# Side-chain substitutions in a minibinder against a Clostridium OmpH family protein

The target is an OmpH family outer membrane protein from Clostridium.

Target sequence: MKKLIAFVFTFLLFSFGASHHAFAATNDSKDDVLTKIQQTNQQIQVLIDNAKVKGSEINAKLDKQIIDLQNQKAAYAGQEDKIAEIDKEIAELKDEASKDIDKLCLDLYNETEDLANAMVKEAQAAGIQVEKQYFDQNIGGKIIAIDPIQVVA

Starting binder sequence: SEMIRRMIRMNERMIREVERMLARVDRMMEEIDRADRPADIKLENNSYLFGIKMYLARTKNRLEMRIVHLEFLLAKVEAAQ

Here is the predicted structure of the unmutated complex.
Amino acid sequence: MKKLIAFVFTFLLFSFGASHHAFAATNDSKDDVLTKIQQTNQQIQVLIDNAKVKGSEINAKLDKQIIDLQNQKAAYAGQEDKIAEIDKEIAELKDEASKDIDKLCLDLYNETEDLANAMVKEAQAAGIQVEKQYFDQNIGGKIIAIDPIQVVA
Amino acid sequence: SEMIRRMIRMNERMIREVERMLARVDRMMEEIDRADRPADIKLENNSYLFGIKMYLARTKNRLEMRIVHLEFLLAKVEAAQ
């Protein structure tokens, strides 16, 4: 009997102390999650900015290649076979650049969505209501929606 | 409740359908890349299919997030019982 009463009393004291520590840890955990949301959104923005730079570089390279080929084509005035060959090369370069931008867009979308989704799950587990915002981004002339996280209430 | 679980299962089935559609779009884009066709035709077709691919990827993510929200709601309802 004395061992059972002592166990019950010790359990109540441990539970009260654990509840107090859990309350303090819960407050620190919410602040940590709110900080992680801001860091996640900053990381998403960095990824977007980097993808925009890469898209611009792909298009700048393409534009230079097209200008050089247009200049070569002008030198072949009246030579329809050479002009057609150059036009074919221009079409191939445009197709290649478009595929490079498509991959850039898809990689950006997948990485940013993985970050956003993981953070939504963590925020919900901490009792923080969040939602994803839809912002259109121009990546190398292609429009994709990237969803940063917004705290609702 | 059983309503929420039914909605979760419905969203899970829809995700599998979207995954099958994504796989089909990927195969179509691969076939276009391998085809002996002019590059401007490949560009036009692959740009169209990429738009569909991005739409399907967003749809899949939207369904996944609905499941996350439904699971959160289910946990709240069951805790209140």
């Amino acid at each position: 009997m004395k061992k059972l009463i002592a166990f019950v009393f010790t359990f109540l004291l441990f539970s009260f102390g654990a509840s107090h520590h859990a309350f303090a840890a819960t407050n620190d955990s919410k602040d940590d999650v709110l900080t992680k949301i801001q860091q996640t959104n900053q990381q998403i923005q960095v990824l977007i900015d980097n993808a925009k730079v890469k898209g611009s570089e792909i298009n700048a390279k393409l534009d230079k290649q097209i200008i050089d080929l247009q200049n070569q084509k002008a030198a072949y005035a009246g030579q329809e076979d050479k002009i057609a060959e150059i036009d074919k090369e221009i079409a191939e370069l445009k197709d290649e650049a478009s595929k490079d931008i498509d991959k850039l867009c898809l990689d950006l979308y997948n990485e940013t969505e993985d970050l956003a989704n993981a953070m939504v799950k963590e925020a919900q587990a901490a009792g923080i209501q969040v939602e994803k915002q839809y912002f259109d981004q121009n990546i190398g002339g292609k429009i994709i929606a990237i969803d940063p996280i917004q705290v609702v209430a | 409740s059983e309503m929420i679980r039914r909605m979760i299962r419905m969203n899970e089935r829809m995700i599998r359908e979207v995954e099958r559609m994504l796989a089909r779009v990927d195969r179509m884009m691969e076939e276009i890349d391998r085809a002996d066709r002019p590059a401007d035709i490949k560009l036009e077709n692959n740009s169209y299919l990429f738009g569909i691919k991005m739409y399907l990827a967003r749809t899949k993510n939207r369904l996944e997030m609905r499941i996350v929200h439904l699971e959160f709601l289910l946990a709240k309802v069951e805790a209140a019982q």

All structures here are computed, and every verdict on binding is a prediction drawn from their interfaces, not a measurement.

## 1. E44R

E44, in the binder's second helix, has no steady target contact. For E44R, the model expects binding to fall sharply. The variant cannot be placed reliably on the target. Contacts do not explain this, though the charge reversal may disturb the binder's own electrostatics.

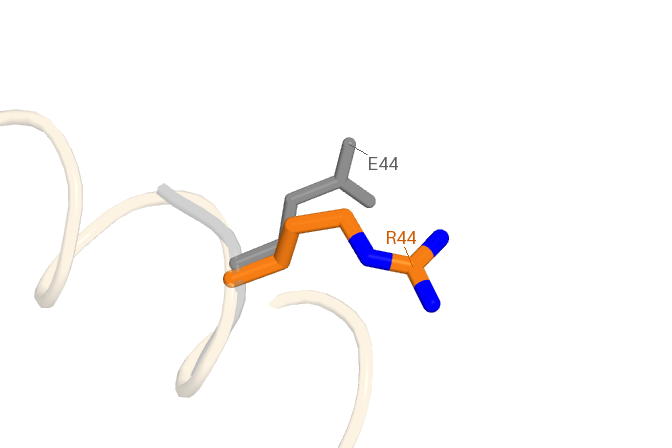
E44R overlaid on the earlier pose, with the old side chain gray and the new one orange; target residues, blue in close-ups, are too distant to appear. Each close-up shows one of several predicted models, with close polar atoms joined by dashes; the text follows the consensus of the predictions, so the two can differ.

## 2. A39I and F50L

Both positions lie in the second helix: A39 rests against target A91 and E92, and F50 against target D102 and C105. For this binder, the pair is predicted to hinder binding severely. No dependable pose emerges. Isoleucine may crowd its site, or leucine may cover less surface than the ring; the effects cannot be separated.

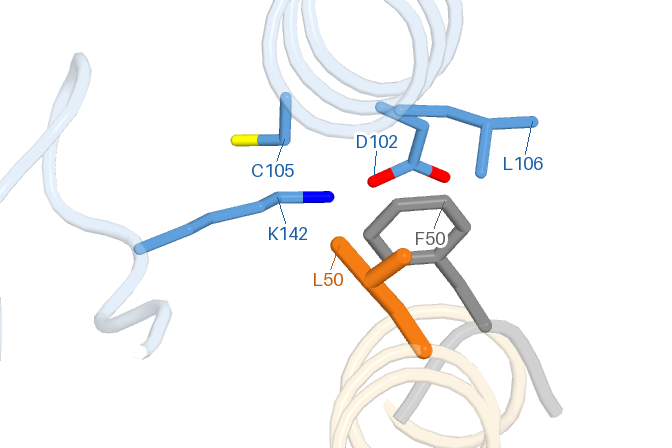
F50L with target D102, C105, L106 and K142.

## 3. F50R and A57I

Binder F50 meets target D102 and C105, while A57, farther along the helix, touches target Y109 and hydrogen-bonds to it through the backbone. With F50R and A57I, the modelled association seems to deteriorate greatly. The placement becomes uncertain. Burying a charge and putting a β-branched residue in a helix are both plausible costs.

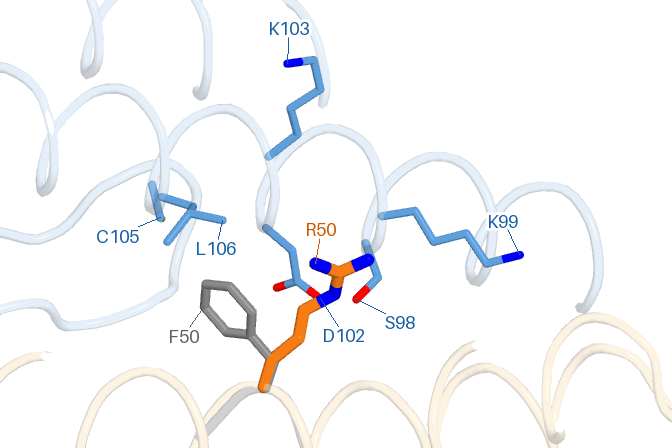
F50R overlaid on the earlier pose, with target S98, K99, D102, K103, C105 and L106.

## 4. V68F

V68, late in the binder's second helix, only grazes target Q124. For V68F, the model expects binding to hold. The ring lies against target K121 and Q124, but the pose shifts, parting binder K53 from target L106 and binder M65 from target K132. Gains and losses apparently cancel, and V68 stays.

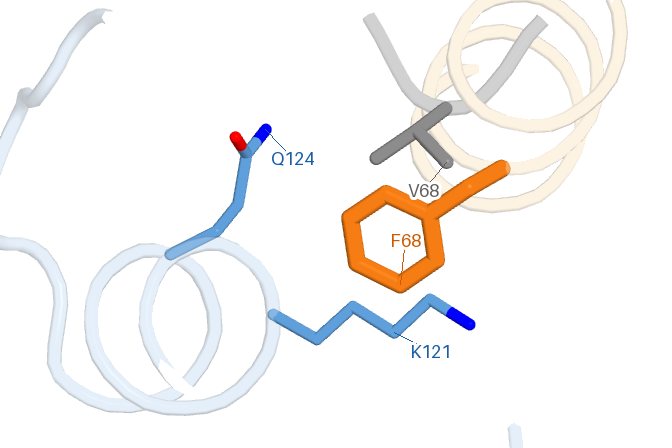
V68F with target K121 and Q124.

## 5. R58L and F72Q

In the second helix, R58 leans on target A145, a strand residue, and F72 on target Q124. For this binder, the pair is predicted to hinder binding greatly. No reliable arrangement is found. Losing either arginine's reach and charge or phenylalanine's nonpolar face could be responsible.

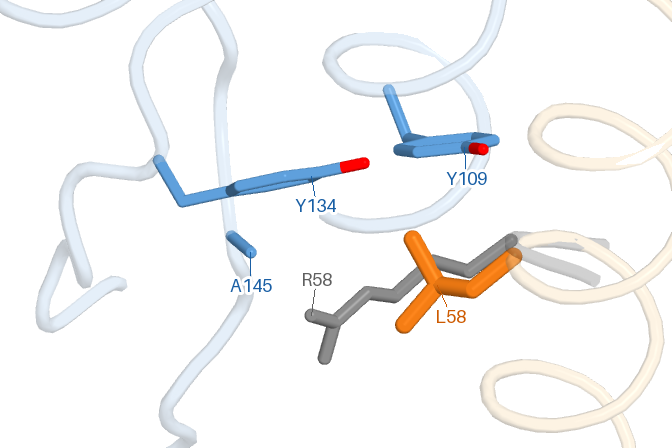
R58L overlaid on the earlier pose, with target Y109, Y134 and A145.

## 6. F50V

This variant changes only the binder ring that covers target D102 and C105. With F50V, the computed association seems to deteriorate sharply. The model cannot settle on a pose. Valine keeps the hydrophobicity but is smaller and less suited to a helix, suggesting that nonpolar character alone is insufficient here.

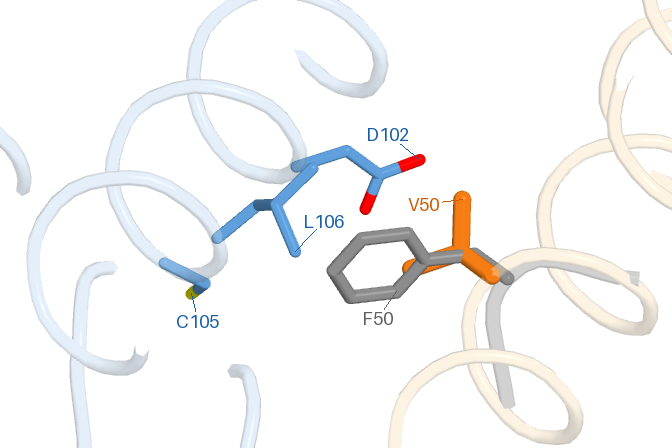
F50V overlaid on the earlier pose, with target D102, C105 and L106.

## 7. D40M

Binder D40, early in the second helix, brushes target A91. For D40M, the model expects binding to fall steeply. The complex is left ill defined. So faint a contact explains little, but aspartate often stabilizes the beginning of a helix and may do so here.

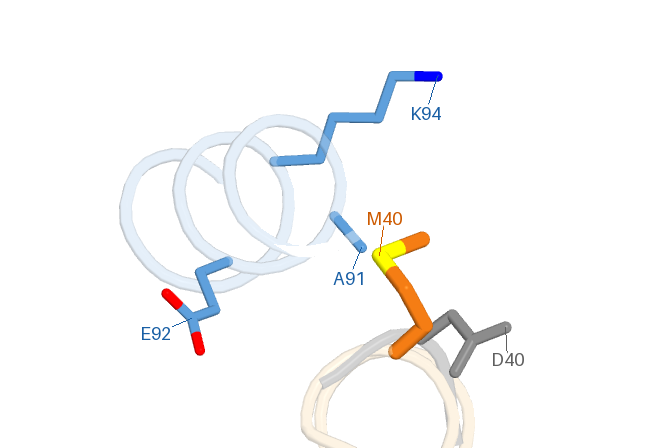
D40M overlaid on the earlier pose, with target A91, E92 and K94.

## 8. E12R and N46D

E12, in the binder's first helix, has no steady target contact; N46, in the second, just reaches target K99. For this binder, the pair is predicted to help binding greatly, and the variant becomes the running best.

R12 also lacks steady contact, while D46 forms a salt bridge with K99 despite the nearby negative charge of target D95. The bridge is a plausible explanation, but neither substitution is tested alone, and R12 could act indirectly.

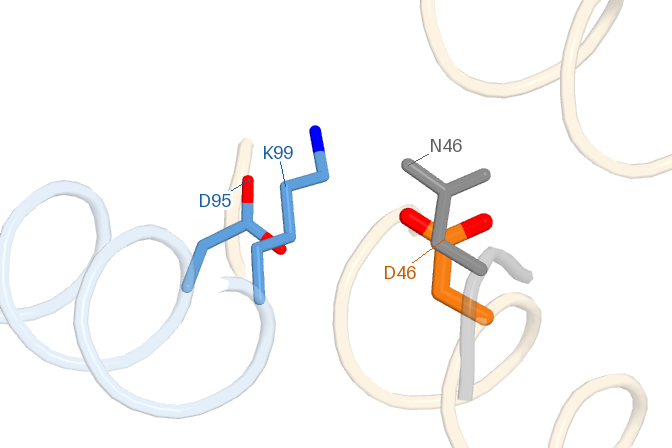
N46D with target D95 and K99.

## 9. M54I

Binder M54, midway along the second helix, nestles against target Y109 and I144, where a helix meets a strand. With M54I, the predicted association seems to deteriorate greatly. No trustworthy pose remains. Methionine's flexible, unbranched chain probably fits between these residues in a way that shorter, branched isoleucine cannot.

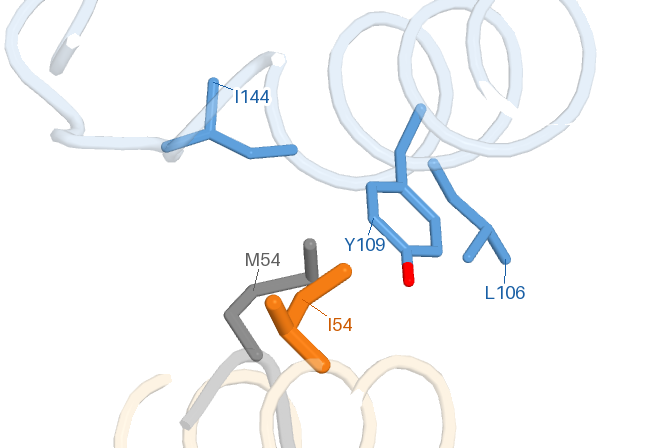
M54I with target L106, Y109 and I144.

## 10. D36N and R62K

Binder D36 sits in a loop without steady target contact, and R62, in the second helix, lies against target Y134. For D36N and R62K, the model expects binding to hold. N36 stays clear of the target and K62 still meets Y134, so either long basic side chain apparently serves. Neither substitution is kept.

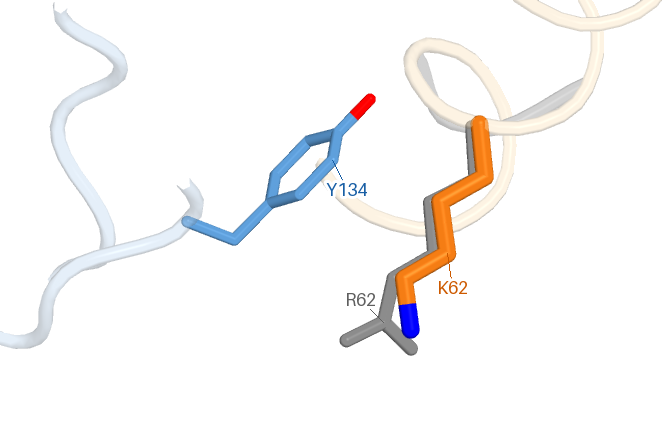
R62K with target Y134.

## 11. A57L

Binder A57 offers target Y109 a methyl group and a backbone hydrogen bond. For this binder, A57L is predicted to help binding. The variant, which retains E12R and N46D, becomes the running best.

L57 keeps both interactions and gains no new partner, so it may simply cover more of the tyrosine ring. The earlier A57I came with F50R and therefore does not show that this position rejects bulk.

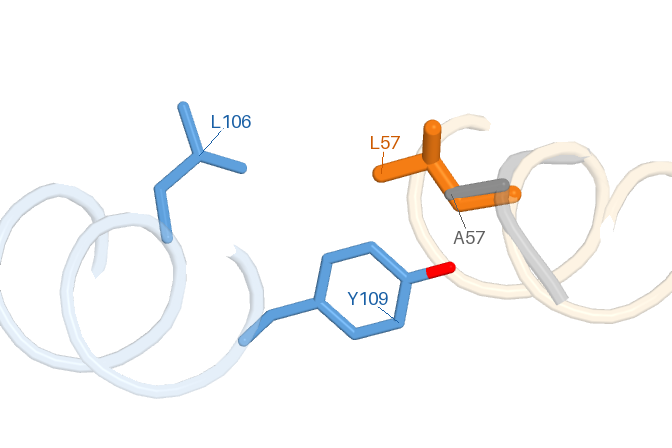
A57L with target L106 and Y109.

## 12. L43R

L43, in the binder's second helix, rests on target K94 and D95. With L43R, the modelled association seems to hold, and the running best is unchanged.

Arginine keeps those contacts and adds target S98, but brings its positive charge near K94. Binder S47 gains hydrogen bonds to target S98 and K142, and binder N61 trades target D147 for N117. Binder F50 and H69 lose target K142 and E131, respectively. The exchanges appear to balance.

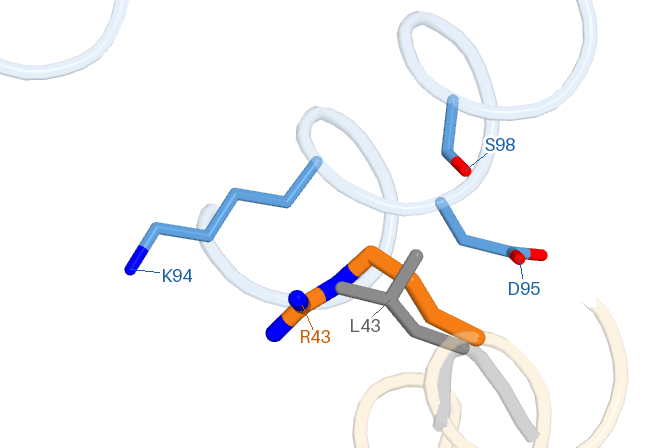
L43R with target K94, D95 and S98, the old binder overlaid on the new pose.

## 13. A39F and K42Q

Binder A39 sits against target A91 and E92, and K42, a turn later, lightly touches target D95. For A39F and K42Q, the model expects binding to fall sharply.

F39 extends its contacts to target K88 and D95, while Q42 has no steady partner. The pose shifts: binder D46 moves from near target D102 toward the equally acidic D95, and binder H69 leaves target E131. The ring may push the helix out of place, though losing lysine's charge could also matter.

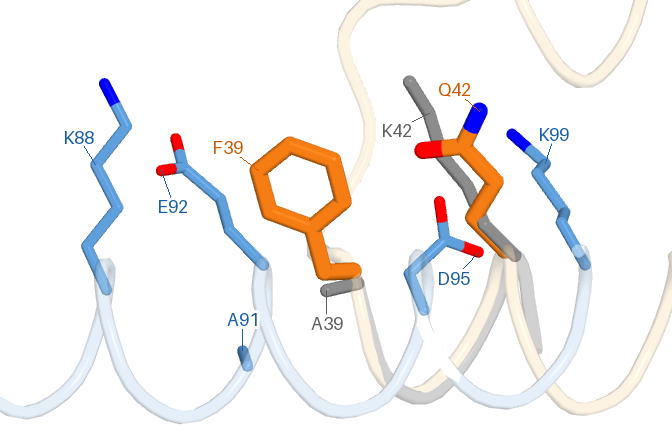
A39F and K42Q with target K88, A91, E92, D95 and K99, the old binder overlaid on the new pose.

## 14. D33E

D33, in the binder's first helix, forms a salt bridge with target K99. For this binder, D33E is predicted to be binding-neutral and is not kept. The longer glutamate only skims K99, while binder H69 exchanges its contact with target E131 for a hydrogen bond to Q129. The bridge seems dispensable, or its loss is offset.

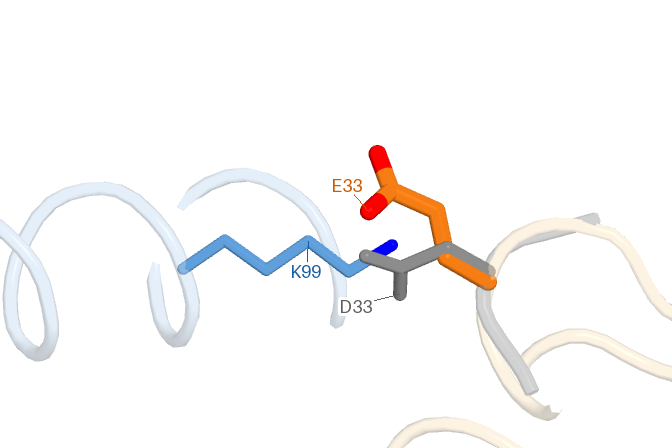
D33E with target K99.

## 15. F50L and K53A

In the running best, F50 touches target D102, C105, L106 and K142, and K53, a turn along, also meets L106. With F50L and K53A, the computed association seems to deteriorate severely. The binder has no dependable placement. Both substitutions shrink side chains around L106, probably leaving that patch poorly covered, but their shares are unknown.

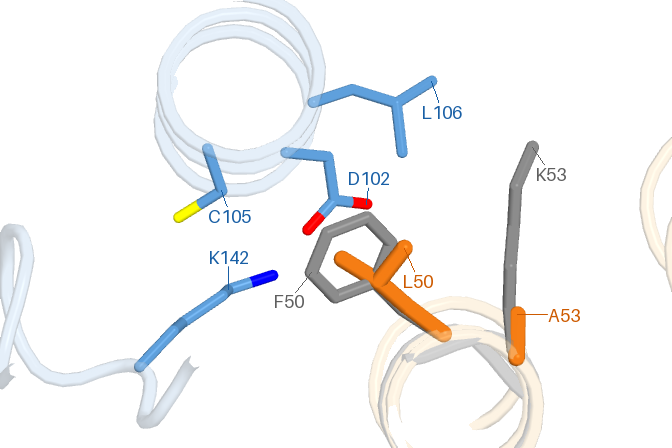
F50L and K53A overlaid on the earlier pose, with target D102, C105, L106 and K142.

## 16. M54I and R58L

Binder M54 contacts target Y109 and I144. Binder R58 now forms a salt bridge with target D136, hydrogen-bonds to the Y134 backbone and touches A145. For M54I and R58L, the model expects binding to fall steeply. No convincing pose results. Leucine cannot supply arginine's polar bonds, but M54I alone already produces this outcome, so the cost of R58L remains unresolved.

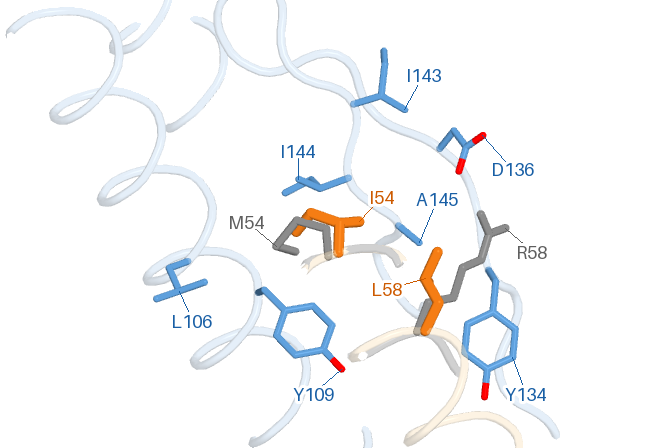
R58L and M54I overlaid on the earlier pose, with target L106, Y109, Y134, D136, I143, I144 and A145.

## What the predictions favor

The overall best design carries E12R, N46D and A57L. It has a confidently modelled interface and is predicted to bind far better than the starting binder.

Final binder sequence: SEMIRRMIRMNRRMIREVERMLARVDRMMEEIDRADRPADIKLENDSYLFGIKMYLLRTKNRLEMRIVHLEFLLAKVEAAQ

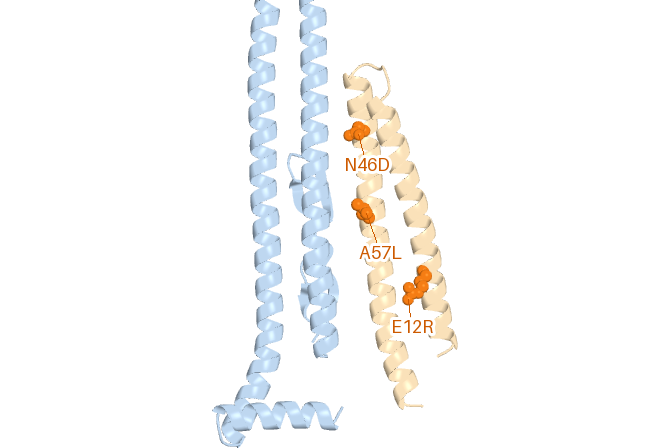
The final complex, with the target pale blue, the binder pale orange and the changed side chains as orange spheres.

The predictions favor a binder helix with a well-fitted nonpolar center: an aromatic ring at 50 over target D102, C105, L106 and K142, a flexible methionine at 54 against Y109 and I144, and leucine rather than alanine at 57 on Y109. Binder K53 adds cover for target L106.

Polar contacts flank this center. Binder R58 pairs with target D136, and N61 hydrogen-bonds to E113, K132 and D147, although neither is changed alone. The predictions favor D46 together with R12, but the final model shows D46 near target D102 without the K99 bridge, leaving the mechanism uncertain. Binder positions 33, 43, 62 and 68 tolerate the alternatives tried.

The predictions argue against replacing F50 or M54 with smaller or β-branched side chains and, less firmly, against enlarging A39 or losing R58 and F72. They also favor keeping the acids at binder positions 40 and 44, where substitutions are costly despite little or no contact with the target.